The leucine that ends the target chain, a RidA family protein from Aliidongia dinghuensis, offers a binder both a hydrophobic side chain and exposed backbone oxygens. It lay at one edge of the site addressed by an 89-residue minibinder, which was modified in steps, each made on the best design so far, the parent. All structures and binding effects described here were inferred by computation, and none was observed in an experiment.

Target sequence: MTLDPALAVGGDPGHMSSRTFHARGIGRIILPHQSGELEMAKLTRIGVGPRLCEAVIHGDIIYLSGQVADKAAGQSVAAQTTDILGQIDRILADAGTDKTKIIEATIWLADISTFAEMNSVWDKWVPQGNTPSRACVEAKLARPDLTVEIRVNAAL

Starting binder sequence: NEEEEIDERMERALRRARRELRYLRRKLEELEKKGLNSPEDRKAYEDYYRRFKRTRERFFPLLQEYTNRRRRRREARGGGDGDDRDDRQ

The two are predicted to dock like this:
Amino acid sequence: MTLDPALAVGGDPGHMSSRTFHARGIGRIILPHQSGELEMAKLTRIGVGPRLCEAVIHGDIIYLSGQVADKAAGQSVAAQTTDILGQIDRILADAGTDKTKIIEATIWLADISTFAEMNSVWDKWVPQGNTPSRACVEAKLARPDLTVEIRVNAAL
Amino acid sequence: NEEEEIDERMERALRRARRELRYLRRKLEELEKKGLNSPEDRKAYEDYYRRFKRTRERFFPLLQEYTNRRRRRREARGGGDGDDRDDRQ
Repeated sequence: MTLDPALAVGGDPGHMSSRTFHARGIGRIILPHQSGELEMAKLTRIGVGPRLCEAVIHGDIIYLSGQVADKAAGQSVAAQTTDILGQIDRILADAGTDKTKIIEATIWLADISTFAEMNSVWDKWVPQGNTPSRACVEAKLARPDLTVEIRVNAAL
Repeated sequence: NEEEEIDERMERALRRARRELRYLRRKLEELEKKGLNSPEDRKAYEDYYRRFKRTRERFFPLLQEYTNRRRRRREARGGGDGDDRDDRQ
């Protein structure tokens, strides 16, 4: 008997479908399922830079860094929002998920009076029936040419 | 060159894995909508879920390595765009 026949830990057979087994001095190396438990604590870091990375995966959730405009920096709130949402779409797709799996979105606006302008883009983009929890507040952003920042996490 | 060939192999593997993950997620969601009321559907679900997990275990480390290699290569070429991301967030 080996670890390959998905075994339940603690006598629970409900976990056997994708598991293999235990070891106790029998030369058994706790392989896929012990590795799986260690992998639940494991982080996957995407696009690592010196100060931050593009995203971190923990368990079944991907956490993105806040996205700000790249091409649209210095342009209107609507243009920056469009740019940001495109970046989010690309990052989620690269990770094998999509915007229907977004759990939480936080939006920072440099000027809260632009709320309706930002929403005019958001409302066309957000998946109806699968909208995320959302907060939108005013905050001074890292540079004066940036007027929108959006941070999401999503299920994988 | 050799680094570009490695990147291309990784890109192909990533595309294959993304397609497989989308397919498996769709199958899992279809079975969930049916309610998993029969033993056959529960068995199929377990099989798709196991395959989904195995594909993820291969995919995430590959994605991490690929994106980090691309960043290192961009930085080695002296591109000025890689480190300014911190200043925009």

The starting binder consisted of two helices and a charged tail. Its second helix laid F59, F60, L63 and T67 across a largely nonpolar patch formed by the target's T44, I46, I57, A95 and L156. From the first helix, R18, R25 and E29 made polar contacts around the target's D94, G96 and K101, while the tail reached the target's R51 and the loop around Q67.

The K53R variant was predicted to bind about as well as the parent. Neither lysine nor arginine at this position in the second helix held a steady contact with the target. The exchange preserved a long, positively charged side chain and presumably gave the interface little to respond to. It was not carried forward.

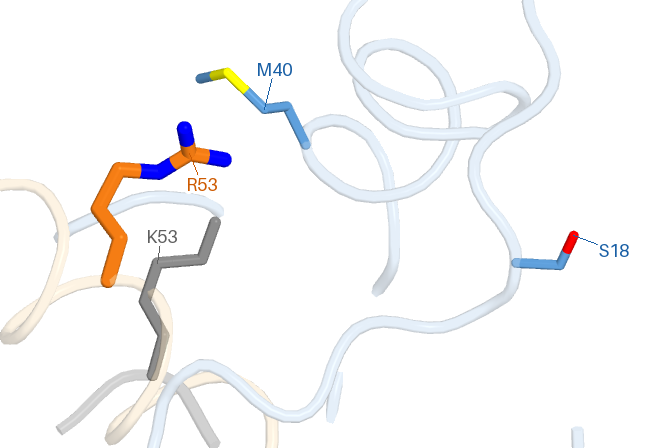
K53R is shown near target residues S18 and M40, with the old side chain in gray, the new one in orange and the target's residues in blue. In every panel, a dashed line is a polar contact in that particular model; the description keeps to bonds found in a majority of the models.

With R25Y+T67I, the modelled interaction was severely undermined, and the binder could no longer be placed on the target with confidence. In the parent, R25 of the first helix had hydrogen-bonded to the backbone of the target's G96 and L156. T67 of the second helix had rested against the target's I46 and hydrogen-bonded to the backbone of G47. Tyrosine lacks arginine's charge and flexibility, while isoleucine replaces threonine's hydroxyl with extra hydrocarbon. Either mutation could have disrupted backbone recognition, and their effects could not be separated. The parent was retained.

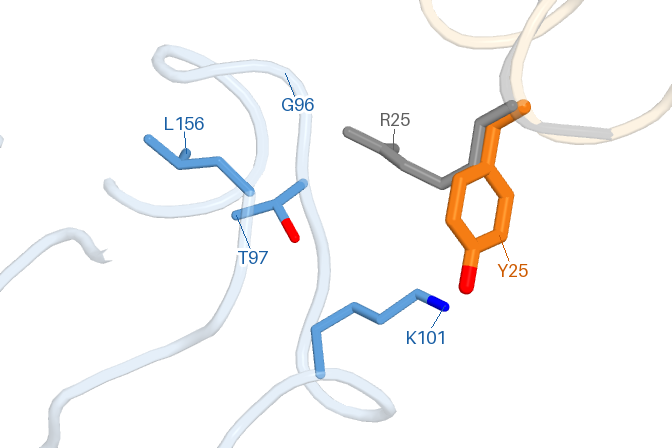
R25Y is shown with target residues G96, T97, K101 and L156, the variant laid onto the parent's pose.

For the E29H+R56L variant, the predicted affinity declined sharply, again without a reliable pose. The binder's E29 had formed a salt bridge with the target's K101. Its R56, on the second helix, had paired with the target's D60 and both leaned on L156 and hydrogen-bonded to its backbone. A mostly neutral histidine and a nonpolar leucine can sustain neither salt bridge, so the rejected pair may have stripped too much polar support from this edge at once.

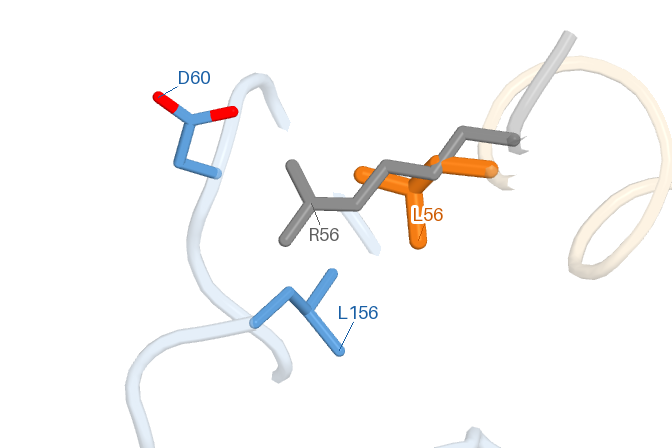
R56L is shown with target residues D60 and L156, the variant laid onto the parent's pose.

In terms of predicted binding, K53D+F59N made the binder inferior to the parent, and it was set aside. F59 had lain against the target's A95, whereas the smaller, polar N59 only grazed D94. The binder's D53 came into marginal contact with the target's Q34. The pose shifted, and the binder's R18 lost its hydrogen bond to the backbone of the target's D94 while gaining a contact with A93. Loss of nonpolar cover over A95 was a plausible cause, although the charge reversal at binder position 53 may have contributed.

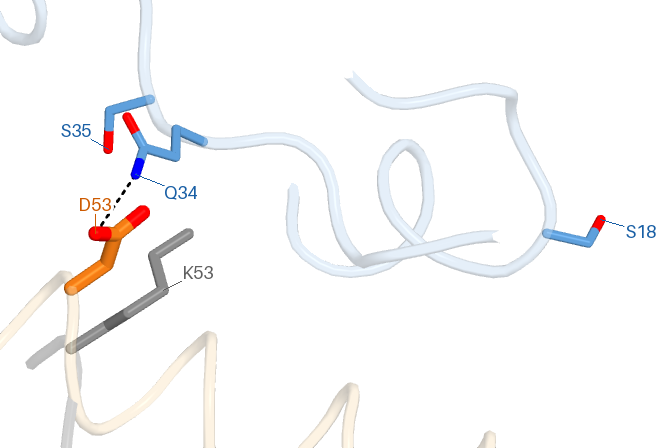
K53D is shown with target residues S18, Q34 and S35.

Where E57N+F60Y was introduced, the computed affinity fell steeply and no dependable binding pose remained. The binder's E57 had sat close to the target's E39, so removing its negative charge might have been expected to help. F60, however, had nestled among the target's T44, I57 and L156. Tyrosine adds a hydroxyl that needs both room and a hydrogen-bonding partner, and this largely nonpolar surface may have offered neither. That reading remained an inference, since F60Y was not tested alone, and neither mutation was kept.

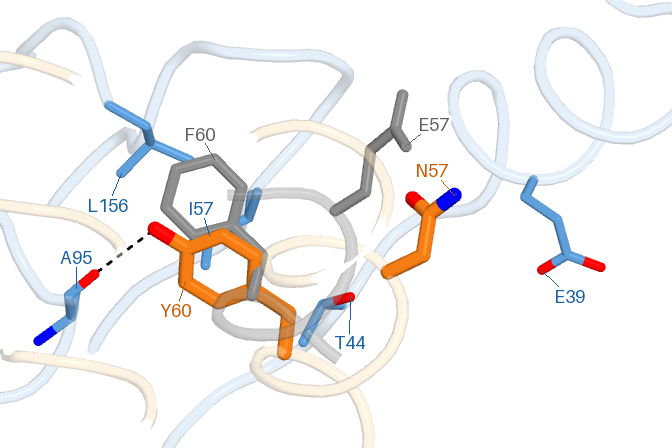
F60Y and E57N are shown with target residues E39, T44, I57, A95 and L156.

The R50I+L63E variant was predicted to be a far weaker binder than the parent, too uncertain in placement for its contacts to be assigned. The binder's R50 had no steady partner on the target, but L63, farther along the same helix, had fitted against the target's I46, D94 and A95. A glutamate there would bring a negative charge against two nonpolar side chains and close to an aspartate. L63E was therefore the likelier culprit, though both mutations were dropped.

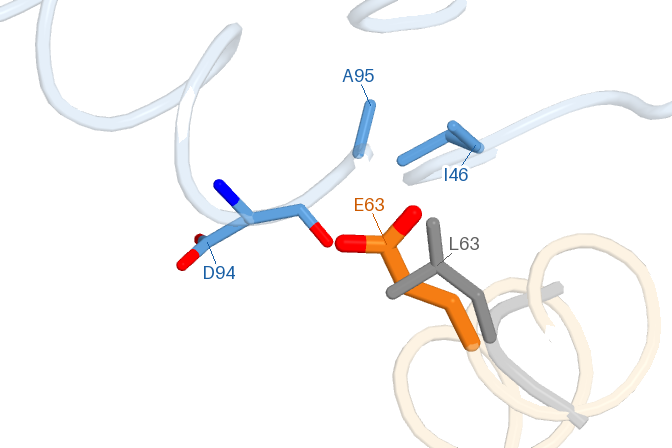
L63E is shown with target residues I46, D94 and A95, the variant laid onto the parent's pose.

Owing to R56V+E57K, the predicted interaction was greatly weakened, and the model settled on no trustworthy pose. Lysine at binder position 57 could in principle have turned repulsion from the target's E39 into attraction. Valine at position 56, however, is short, branched and poorly suited to a helix, and it cannot reproduce arginine's polar contacts with the target's D60 and L156. Whether the lysine was useful in itself remained unknown, and the starting design stayed the parent.

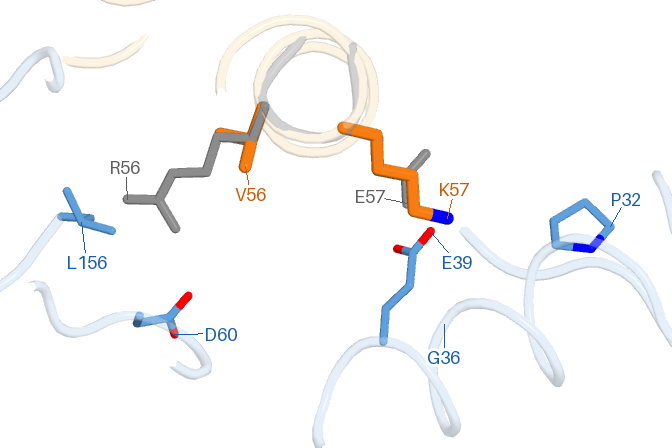
R56V and E57K are shown with target residues P32, G36, E39, D60 and L156, the variant laid onto the parent's pose.

For the F59M variant, the predicted affinity improved. Methionine covered the target's A95, as phenylalanine had, and the pose shifted. The unchanged partner did not itself explain the gain, but a flexible nonpolar chain may have let the helix settle more comfortably than a rigid ring allowed. This would also fit the poorer showing of the variant with a short, polar asparagine here. The F59M design became the parent.

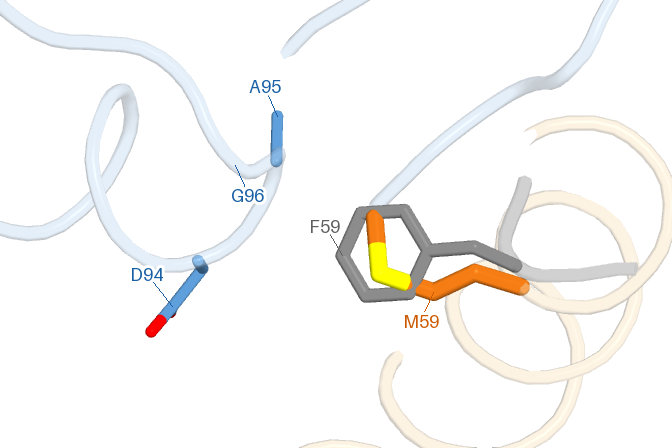
F59M is shown with target residues D94, A95 and G96.

As far as target binding was concerned, P39E presumably left the binder on par with the parent. Neither residue at this position, near the start of the second helix, made steady contact with the target. Elsewhere, the binder's Y49 came to rest on the target's P32 and its R85 formed a salt bridge with the target's D70, while its D86 lost a backbone hydrogen bond to the target's R51. These rearrangements brought no evident net benefit, and the proline stayed.

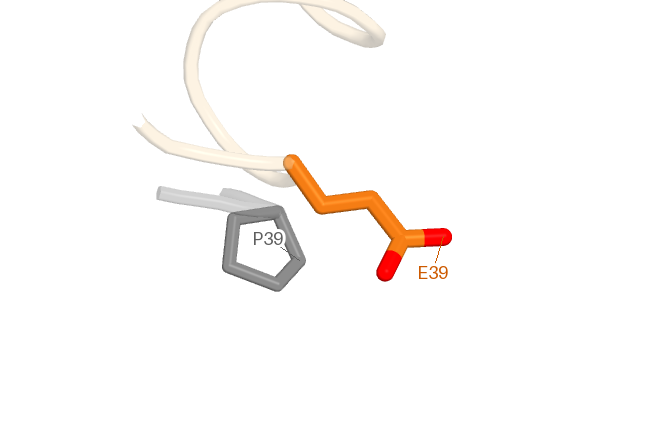
P39E is shown, with no target residue close enough to be drawn.

Where G80S was made, the modelled affinity was preserved. The position lay in the binder's tail, ahead of the residues that reached the target, and neither glycine nor serine had a lasting contact. Although the pose shifted, the linker seemed to tolerate a small side chain, and the mutation was not adopted.

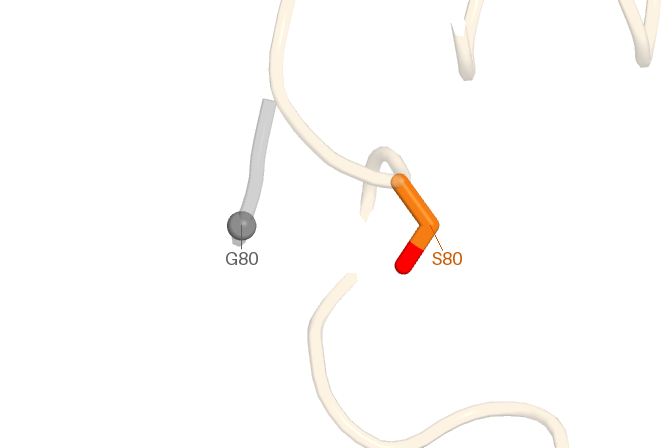
G80S is shown with the old binder laid onto the new pose and no target residue close enough to be drawn.

The E75R variant was no different from the parent in predicted binding. This reversal of charge late in the second helix involved no steady target contact before or after. The pose moved and the binder's Q89 gained a contact with the target's V68, but to no apparent advantage, so the parent was unchanged.

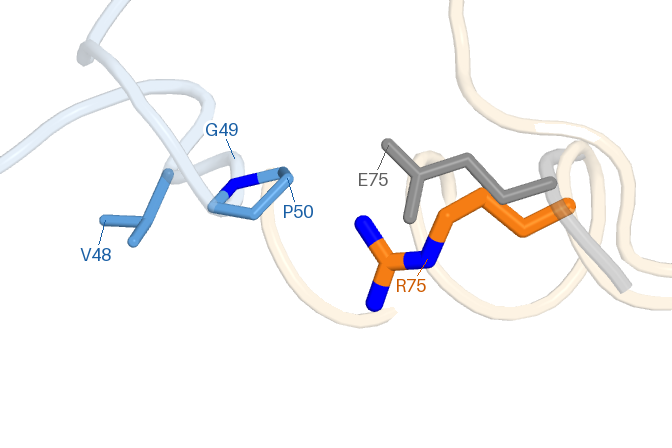
E75R is shown with target residues V48, G49 and P50.

With R56H, the computed interaction was undermined. In this parent, the binder's R56 had formed a salt bridge with the target's D60, hydrogen-bonded to the backbone of G59 and leaned on L156. Histidine kept only the L156 contact, and the pose shifted. As a single mutation, it showed that this position mattered, and suggested that a short, rigid ring was a poor substitute for a flexible polar chain. Arginine was retained.

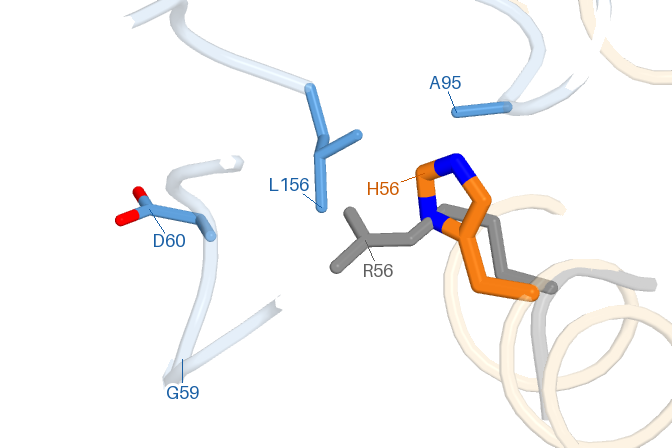
R56H is shown with target residues G59, D60, A95 and L156.

For the I6Q+T67S variant, the expected affinity improved, and it became the parent. Position 6 in the binder's first helix had no steady target contact with either side chain. S67, like threonine, touched the target's I46 and hydrogen-bonded to the backbone of G47, so the contacts did not account for the gain, and neither mutation could be credited alone. Serine did keep the hydroxyl missing from the earlier isoleucine variant, consistent with a preference for a small hydrogen-bonding residue beside this stretch of target backbone.

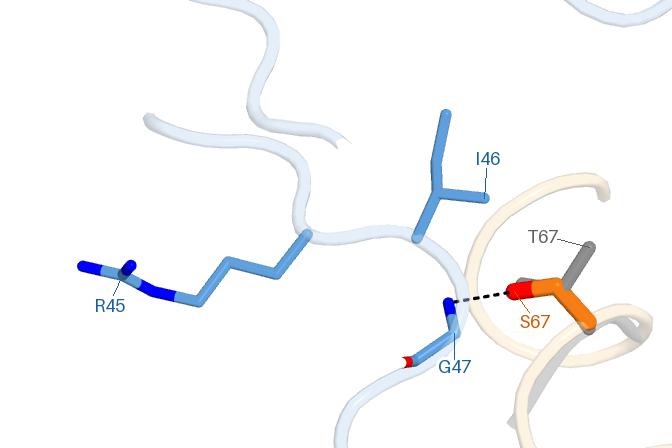
T67S is shown with target residues R45, I46 and G47.

In predicted binding, M10D+R56Q made the binder superior to the parent, and both mutations were carried forward. Position 10 of the first helix had no steady target contact before or after. Q56 gave up arginine's bonds to the target's G59 and D60 and only brushed L156. Meanwhile, the binder's R25 gained a hydrogen bond to the backbone of the target's L156, and its N68 gained one to the backbone of the target's R45.

The salt bridge from position 56 was thus dispensable in this background. Glutamine is flexible and polar like arginine, which may distinguish it from the leucine, valine and histidine of the poorer variants. The improvement could also have come from M10D.

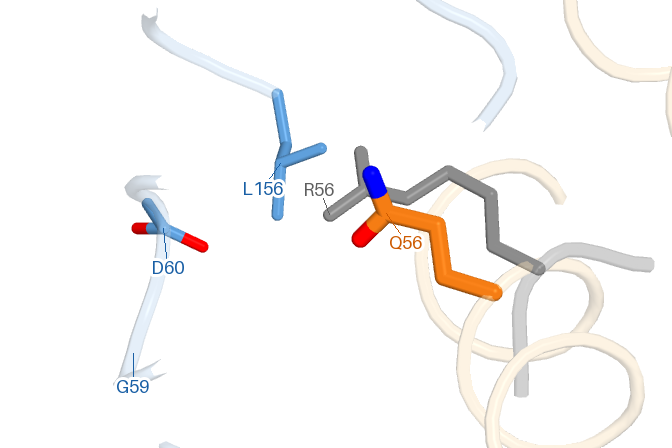
R56Q is shown with target residues G59, D60 and L156.

Where R25N+F52K was introduced, the predicted affinity held steady, and the parent was kept. The binder's R25 had hydrogen-bonded to the backbone of the target's G96 and L156 while lying near the like-charged K101, whereas N25 scarcely reached G96 and K101. On the second helix, F52 had rested on the target's L156. K52 instead hydrogen-bonded to that residue's backbone and also approached K101. The lysine appeared to inherit part of the arginine's role, together with its repulsion, which suggested that this backbone could be engaged from either helix.

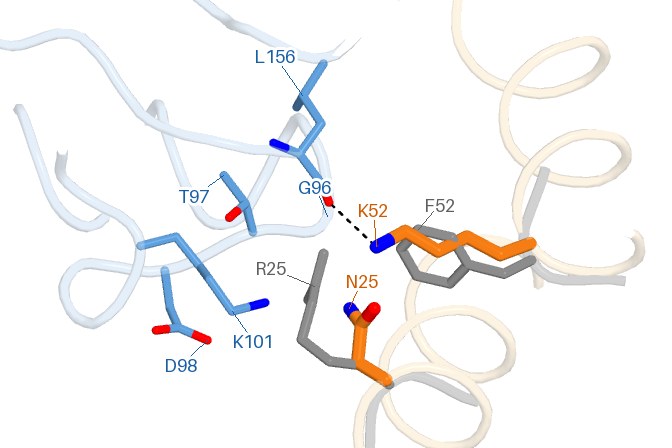
R25N and F52K are shown with target residues G96, T97, D98, K101 and L156.

The best design overall carried I6Q+M10D+R56Q+F59M+T67S. It was predicted to bind far better than the starting design, and its interface was modelled with confidence.

Final binder sequence: NEEEEQDERDERALRRARRELRYLRRKLEELEKKGLNSPEDRKAYEDYYRRFKRTQERMFPLLQEYSNRRRRRREARGGGDGDDRDDRQ

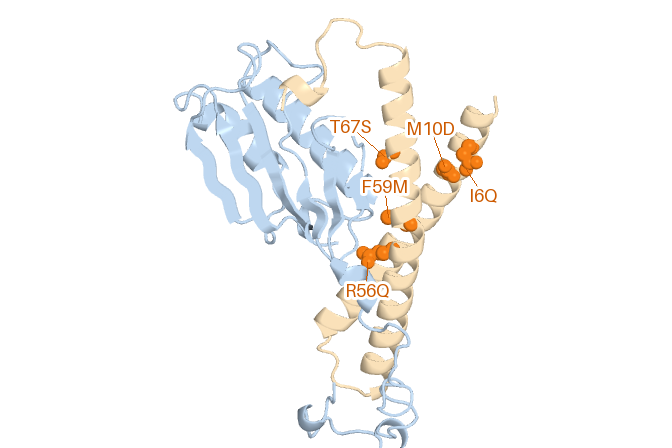
The whole final complex is shown with the target in pale blue, the binder in pale orange and the side chains that differ from the start as orange spheres.

Taken together, the predictions favored a nonpolar core on the binder's second helix: a flexible methionine at 59 over the target's A95, phenylalanine at 60 against T44, I57 and L156, and leucine at 63 against I46, D94 and A95. Variants that added polarity or charge to these positions all fared worse, although each carried a second mutation. Beside the core, the favored design read the target's backbone from R45 to V48 through its Q64, S67, N68 and R71, with a small hydroxyl-bearing residue preferred at 67. The binder's R18 and E29 kept their salt bridges with the target's D94 and K101, and its tail residues 85 to 89 kept contacts around the target's R51 and Q67, though R18 and these tail residues were never varied.

At the edge marked by the target's L156, the predictions favored a hydrogen-bond donor to its backbone, supplied by binder R25 or alternatively K52, and a flexible polar side chain such as glutamine or arginine at binder position 56. They argued against histidine at 56 and, on the weaker evidence of paired mutations, against leucine or valine at 56, tyrosine at 25 and isoleucine at 67.